The binder covers a patch of the phosphate regulon response regulator PhoB where aromatic and aliphatic side chains on a helix sit among charged residues, with loops running alongside. The binder itself is a 67-residue minibinder with two helices and a trailing loop.

Target sequence: MEKTILIIERNTETVFFYRKLLPEHGYAIEHVSSDSQLLKYDFHIPDLFIINSRFLTLNECEICQHLKNGPLTKDVPVIIISGTRNMDVMAKQCGATALVEKPFTSANLLAVIKRCLGETGGQL

Starting binder: SNLSREERIAIFAAAFERIRRAKRRLDDLERRGASEAERQAVLDEMKRIADEAFEALGGDVPFNPPD

The predicted pose of the binder on its target:
């Protein structure tokens, strides 16, 4: 079954690298570029969220917390991608499933995605 | 293996800037009501830029977009 990954990223040009990488590994991709879309839950519910950048109105943790407060989104795993110095603290406080520091490799991101989706290790 | 981490980041950043410029042209085409063919040509250009960057980096892309 094809899993859908939703990229939260205000700069749509950044998404093109995800649009190259992820479909080659069997993932469908969706994109949200505005806080209005996010706050209104104006998107199809994905199997995984990637928070790649913040909005002017919401930082990465607040975006994650918003998703964890939504009845249809609260159980969807969330990856935060960040260049901040205190990544571990932020991830634990906002309920993120995983946190990835920039710069990262495509292989590292794919491994984290697989882990969040339960595709590695095969544990039931 | 020949490229340093900094060189890899620079290749990504250059591709990112080319894609950013193409995206601005796409947005302008959309505002002008340009044809699907014209919009698709710009999208294909953006895909080629990303493909070239991935090939140059051996598929091991250092994702470090500017903020």
């Amino acid at each position: 079954m094809e899993k859908t990954i939703l990229i939260i990223e205000r700069n749509t040009e950044t998404v093109f690298f995800y649009r190259k990488l992820l479909p080659e590994h069997g993932y469908a991709i969706e994109h949200v570029s505005s806080d209005s879309q996010l706050l209104k839950y104006d998107f199809h519910i994905p199997d995984l969220f990637i928070i790649n950048s913040r909005f002017l109105t919401l930082n990465e943790c607040e975006i994650c917390q918003h998703l964890k407060n939504g009845p249809l989104t609260k159980d969807v795993p969330v990856i935060i991608i960040s260049g901040t110095r205190n990544m571990d603290v932020m991830a634990k406080q906002c309920g993120a499933t995983a946190l990835v520091e920039k710069p990262f490799t495509s292989a590292n991101l794919l491994a984290v995605i697989k882990r969040c989706l339960g595709e590695t290790g095969g544990q039931l | 293996s020949n490229l340093s981490r900094e060189e890899r980041i620079a290749i990504f950043a250059a591709a990112f800037e080319r894609i950013r410029r193409a995206k601005r042209r796409l947005d302008d085409l959309e505002r002008r009501g340009a044809s699907e063919a014209e919009r698709q040509a710009v999208l294909d250009e953006m895909k080629r830029i990303a493909d070239e960057a991935f090939e140059a980096l051996g598929g091991d892309v250092p994702f470090n977009p500017p903020d």

Every structure and outcome here comes from computation, and none from measurement. Mutations are always in the binder, and each variant is built on the incumbent, the best design so far.

Problem. Loop residue V61 makes a backbone-to-backbone hydrogen bond with target S106. Which is predicted to bind more tightly, V61→T or the starting design?

Solution. The starting design. The variant cannot be placed reliably on the target. Threonine offers the same backbone groups, so that hydrogen bond does not explain the loss.

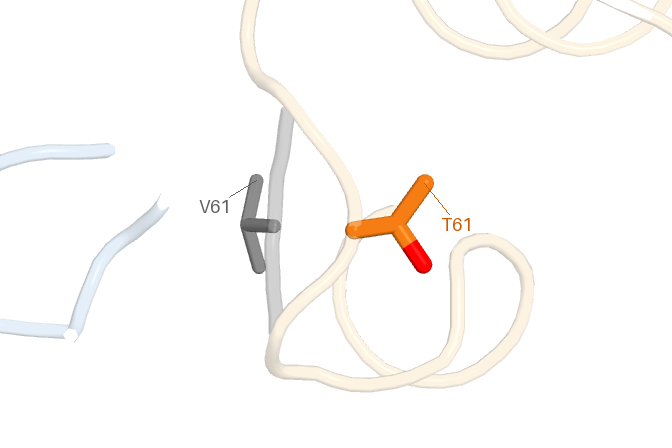
V61→T, with the old side chain gray and the new orange; target residues, blue elsewhere, are too distant to appear. Dashes in these pictures mark polar contacts in a single prediction; the discussion ignores those that don't recur across predictions.

Problem. Loop residue F63 rests against target F17, Y18 and F104, and its backbone bonds to that of F104. Should F63→Y strengthen or weaken binding?

Solution. It is predicted to weaken it, and no dependable pose emerges. The added hydroxyl may be hard to accommodate in this design.

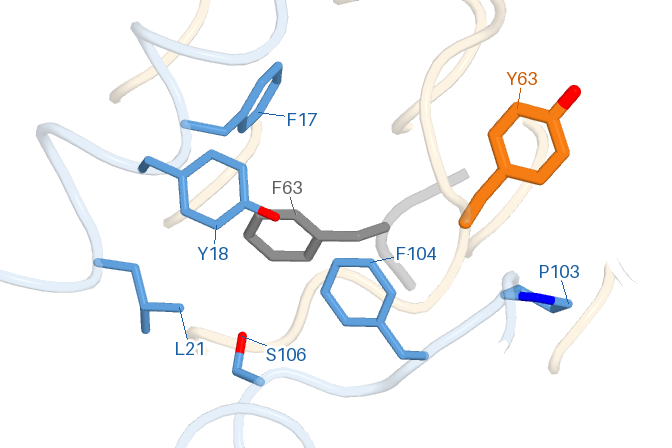
F63→Y beside target F17, Y18, L21 and F104.

Problem. M46, in the second helix, leans on target F16. Would M46→F bind better or worse than the incumbent?

Solution. Worse, by prediction, with its placement uncertain. A rigid ring may not fit where flexible methionine does.

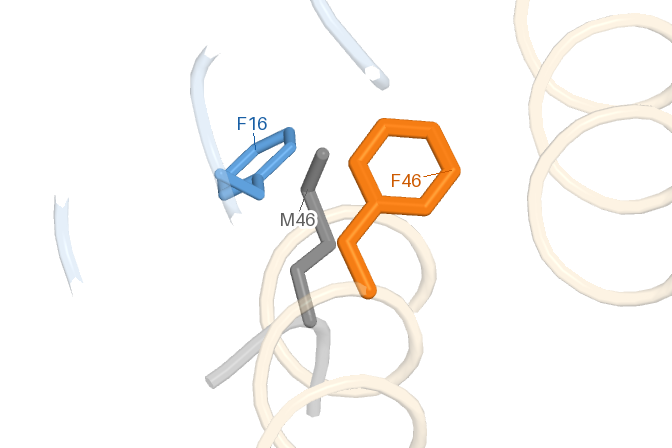
M46→F beside target F16.

Problem. The binder's own F16, in the first helix, covers target E13, T14 and F17. What does F16→Q do to binding?

Solution. Predicted binding falls, leaving no trustworthy pose. Polar glutamine is probably a poor substitute for an aromatic face against this helix.

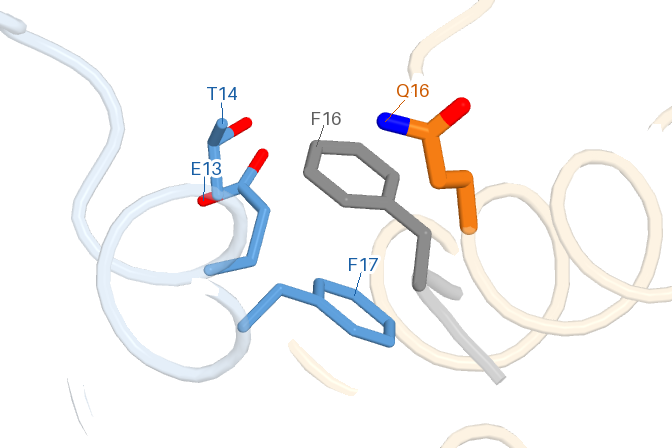
F16→Q with target E13, T14 and F17.

Problem. I19, in the first helix, meets target E13, F16 and F17. Is I19→H a better binder than the incumbent?

Solution. No, it is modelled as poorer, and its position is unresolved. The two target phenylalanines likely prefer a nonpolar neighbour to histidine.

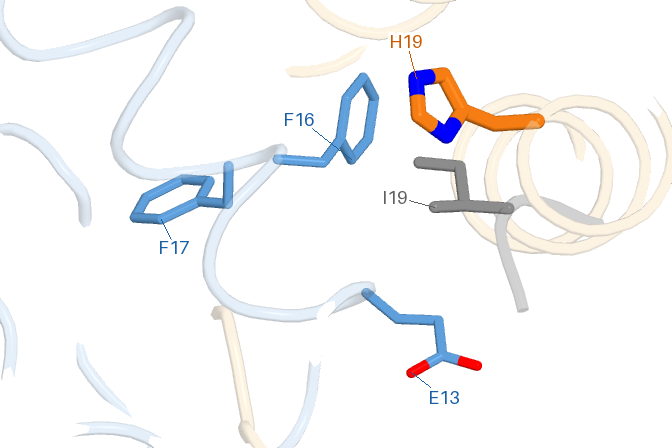
I19→H with target E13, F16 and F17.

Problem. First-helix A15 touches target F17, while loop P65 lies against target T14 and K102. Which binds more tightly, A15→L with P65→Q or the incumbent?

Solution. The prediction favors the incumbent. Without a reliable structure for the variant, neither leucine's bulk nor glutamine's polarity can be singled out.

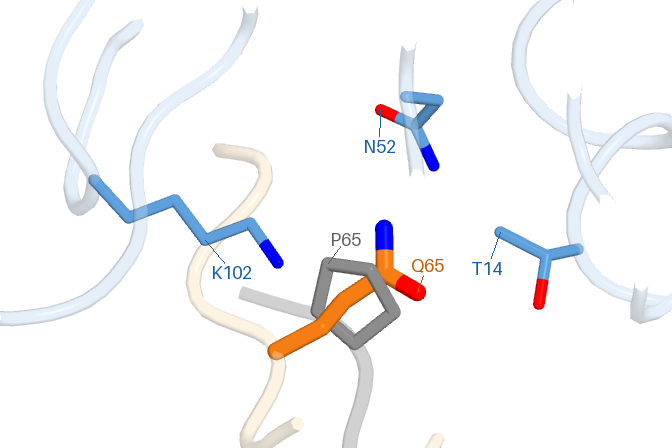
P65→Q near target T14, N52 and K102.

Problem. First-helix I9 contacts target P103, and binder F63 sits among target F17, Y18 and F104. Do I9→M and F63→L together strengthen or weaken binding?

Solution. They are expected to weaken it, and the pose is doubtful. Losing the ring at 63 could matter, though methionine may share the blame.

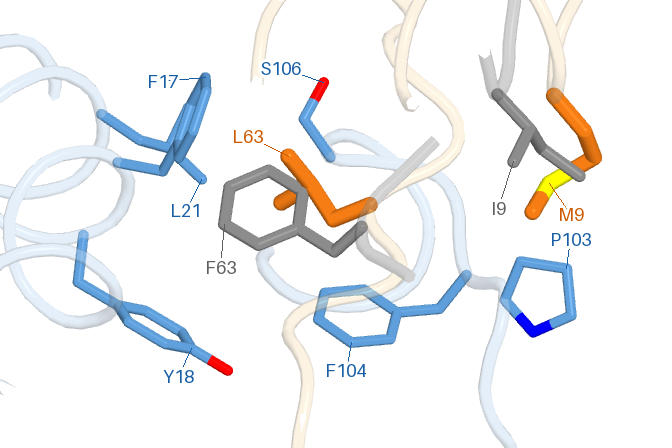
F63→L and I9→M with target F17, Y18, P103 and F104.

Problem. The backbone of loop G59 hydrogen-bonds to target S106. Would G59→L bind better or worse?

Solution. Worse in the model, with no convincing placement. Glycine may permit a bend that leucine resists.

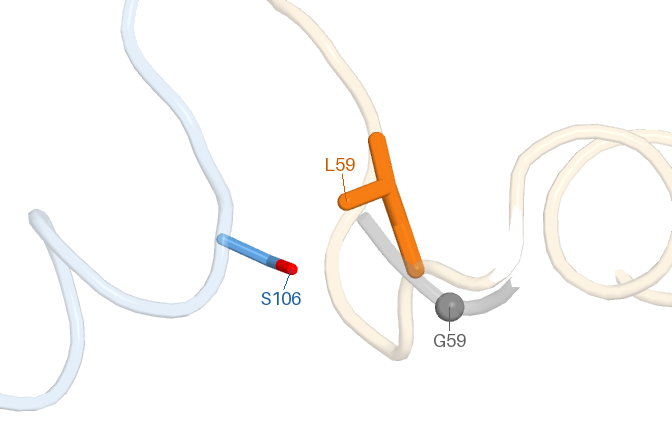
G59→L near target S106, with the variant overlaid on the earlier design's pose.

Problem. Second-helix A53 grazes target F17, and terminal D67 forms a salt bridge with target K102. What follows from A53→F with D67→H?

Solution. Reduced predicted binding and an unsettled pose. Crowding by the ring or loss of the negative charge could be responsible. The starting design remains the incumbent.

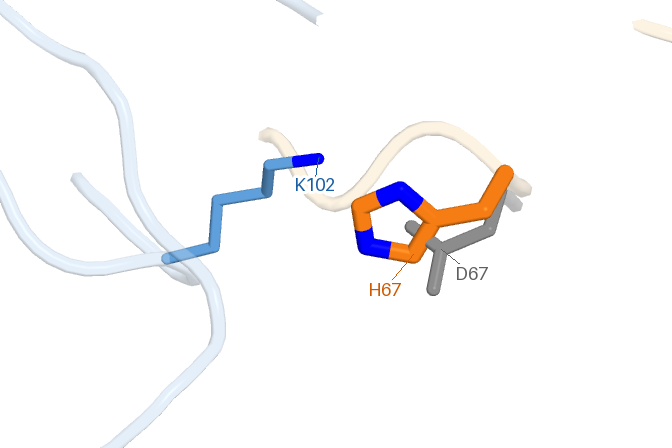
D67→H beside target K102.

Problem. A15 contacts target F17, while loop P62 only brushes target F104. Does A15→Y with P62→L make a better binder?

Solution. No, the two designs are predicted to be on par, so neither mutation is kept. L62 spreads across target P103, F104 and T105, but Y15 scarcely reaches F17. Binder R20 loses its salt bridge to target E13, and binder F54 leaves target F17. Gains and losses may cancel.

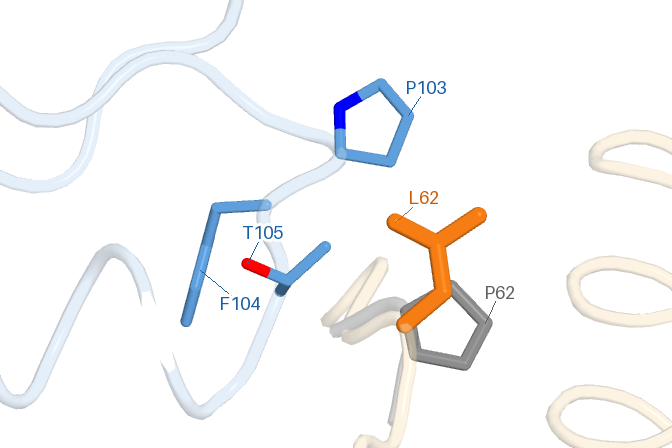
P62→L with target P103, F104 and T105.

Problem. Second-helix A50 just reaches target F16, F17 and K20. Which binds more tightly, A50→V or the incumbent?

Solution. A50→V, by a large predicted margin, and it becomes the incumbent. Valine sits firmly against all three residues, suggesting that its extra methyl groups fill a gap between the helices of binder and target. Elsewhere, binder F63 gains target L21, while binder I19 loses target F16.

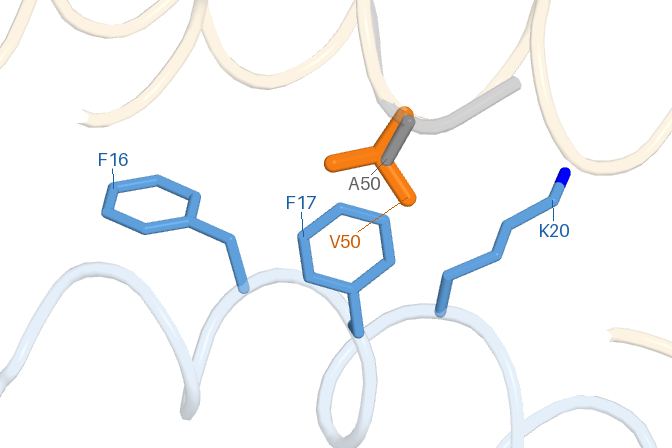
A50→V with target F16, F17 and K20.

Problem. Binder F16 covers target E13, T14 and F17, and P62 skims target F104 and T105. Should F16→Y with P62→L strengthen or weaken binding?

Solution. The pair is predicted to strengthen it, and both are carried forward. Y16 packs only against target E13, while L62 engages target P103, F104 and T105. Binder K23 and F63 pick up target T12 and S106, respectively. Leucine's fuller coverage of the target loop may help, but its share is not isolated.

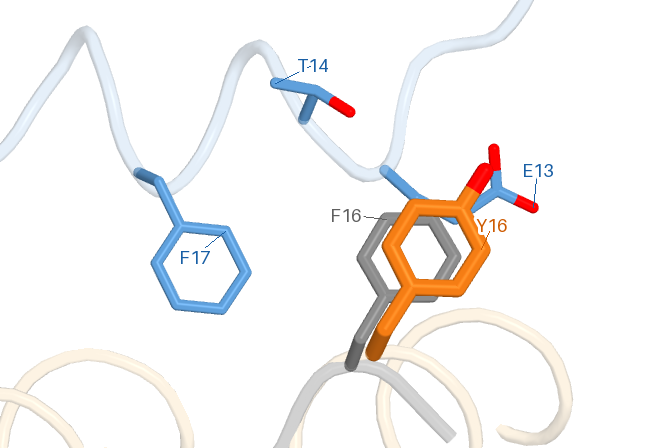
F16→Y with target E13, T14 and F17.

Problem. In the first helix, I19 touches target E13 and F17, and K23 touches target T12. Would I19→L with K23→R bind better or worse?

Solution. Neither; predicted binding is about the same, and the incumbent stays. L19 keeps isoleucine's partners, R23 only skirts target T12 and E13, and binder A15 loses target F17. Both mutations preserve side-chain character, which may explain the tolerance.

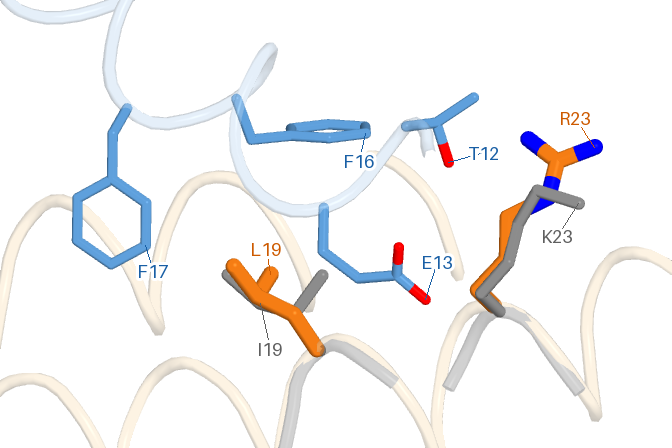
I19→L and K23→R with target T12, E13, F16 and F17.

Problem. P65 lies against target T14 and K102, with a hydrogen bond from its backbone to K102. How does P65→F affect binding?

Solution. Predicted binding improves, giving a new incumbent. F65 keeps the hydrogen bond and contacts target T14, F17, Y18, N52 and F104, apparently filling an aromatic recess beyond proline's reach. Binder Y16 trades target E13 for packing on F17 and a hydrogen bond to T14. Binder K23 shifts from target T12 to E13, and binder A15 parts from target F17.

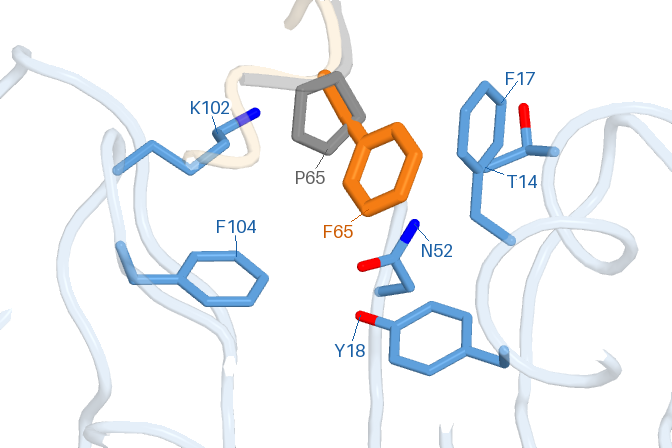
P65→F with target T14, F17, Y18, N52, K102 and F104.

Problem. Second-helix F54 rests on target K20 and L21, and D67 pairs with target K102. Is F54→I with D67→G the better binder?

Solution. No, it is predicted to be far poorer and is dropped. I54 retains target K20 but misses L21, G67 has no charge to offer K102, and binder I19 loses contact with target F16. Reduced packing and the missing salt bridge may both contribute.

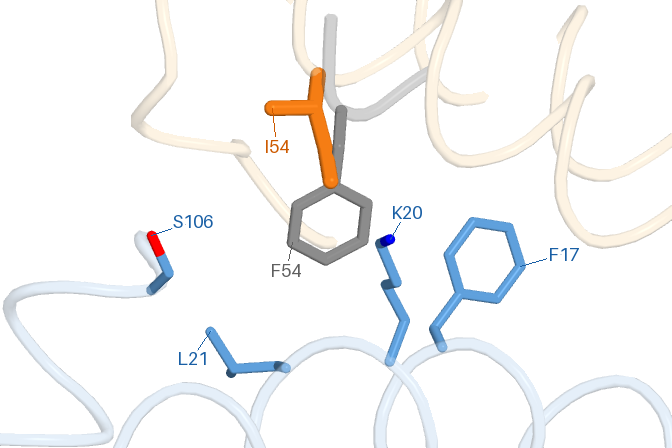
F54→I near target F17, K20, L21 and S106.

Problem. In the incumbent, I19 meets target E13, F16 and F17. Binder F63 contacts target F17, L21, F104, T105 and S106, and pairs backbones with F104. Which binds more tightly, I19→M with F63→Y or the incumbent?

Solution. The variant, by prediction, and it takes over. M19 keeps the same partners. Y63 gives up target F17, retains the rest and adds a hydrogen bond to S106, while binder L62 loses target T105. Since F63→Y alone hurts the starting design, tyrosine's effect probably depends on its surroundings, and it cannot be separated here from methionine's.

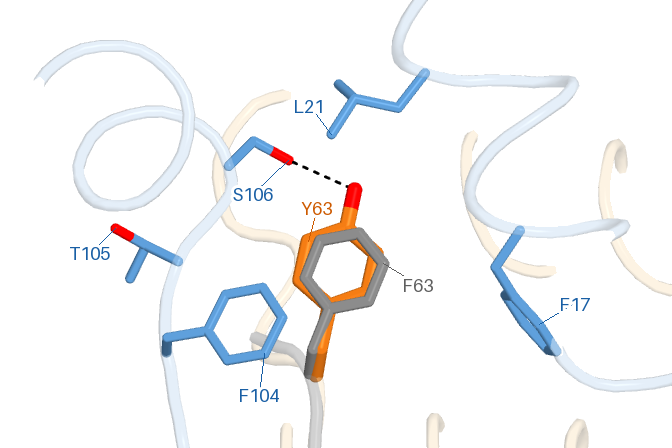
F63→Y with target F17, L21, F104, T105 and S106.

Problem. V50 nestles against target F16, F17 and K20, while loop P66 hardly meets target K102. Do V50→D and P66→D strengthen or weaken binding?

Solution. They are predicted to weaken it greatly, so the incumbent stands. The binder adopts a different pose, with D50 forming a salt bridge to target K102 and D66 touching and hydrogen-bonding to target S106. The cost of burying a charge against phenylalanines may drive the move, although neither mutation is tested alone.

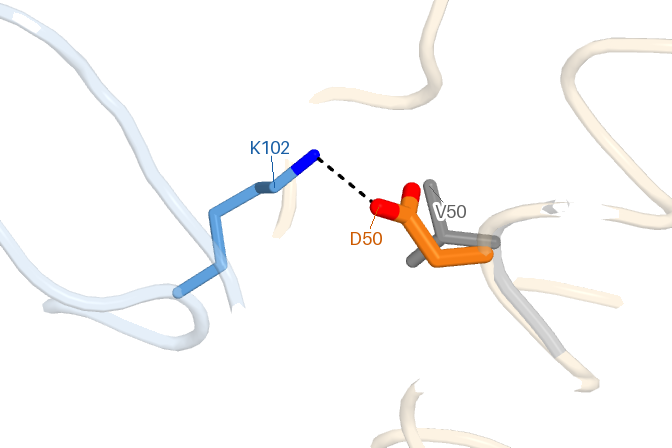
V50→D near target K102, with the earlier binder overlaid on the variant's pose.

Problem. First-helix E17 has no consistent target contact, and D67 makes its salt bridge with target K102. Would E17→A with D67→N bind better or worse?

Solution. About the same in the model, and neither mutation is kept. A17 likewise finds no steady partner, while N67 hydrogen-bonds to target K102, which may compensate for the lost salt bridge.

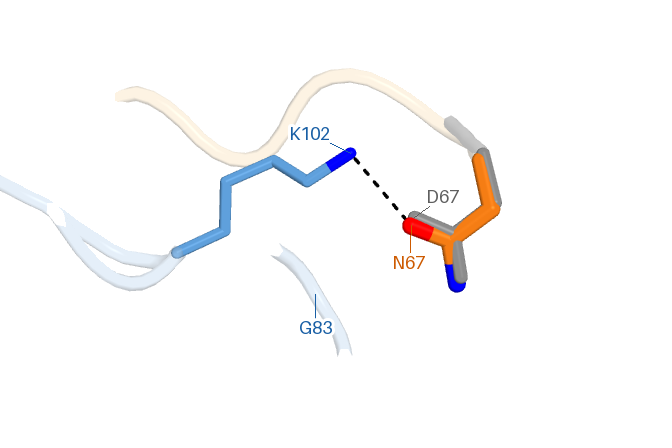
D67→N near target G83 and K102.

The best design overall carries F16→Y, I19→M, A50→V, P62→L, F63→Y and P65→F. It is predicted to bind far better than the start, and its interface is modelled with confidence.

Final binder: SNLSREERIAIFAAAYERMRRAKRRLDDLERRGASEAERQAVLDEMKRIVDEAFEALGGDVLYNFPD

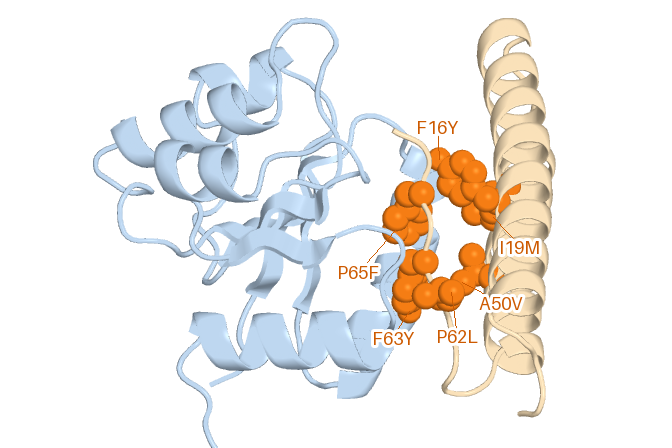
The final complex, with the target pale blue, the binder pale orange and side chains that differ from the start as orange spheres.

What does this target want? Over target F16, F17, K20 and L21, the predictions favor closely fitted nonpolar side chains. Valine at binder position 50 is the clearest single gain, and it sits alongside binder F12, M46 and F54, a nonpolar chain such as methionine at 19, and an aromatic ring at 16. Binder D51 supplies a counter-charge for target K20.

Along target K102 to S106, the predictions favor a loop that keeps its backbone hydrogen bonds at binder positions 61, 63 and 65, with phenylalanine at 65 reaching the target's aromatic cluster. Leucine at 62 and tyrosine at 63 also suit the final design, though each appears in a gain only as part of a pair. At 67, aspartate or asparagine can engage target K102.

The predictions disfavor glutamine at binder position 16, histidine at 19, phenylalanine at 46, leucine at 59 and threonine at 61, at least in the starting design. Paired mutations also caution against putting a charge at 50, or shrinking 54 while removing the side chain at 67.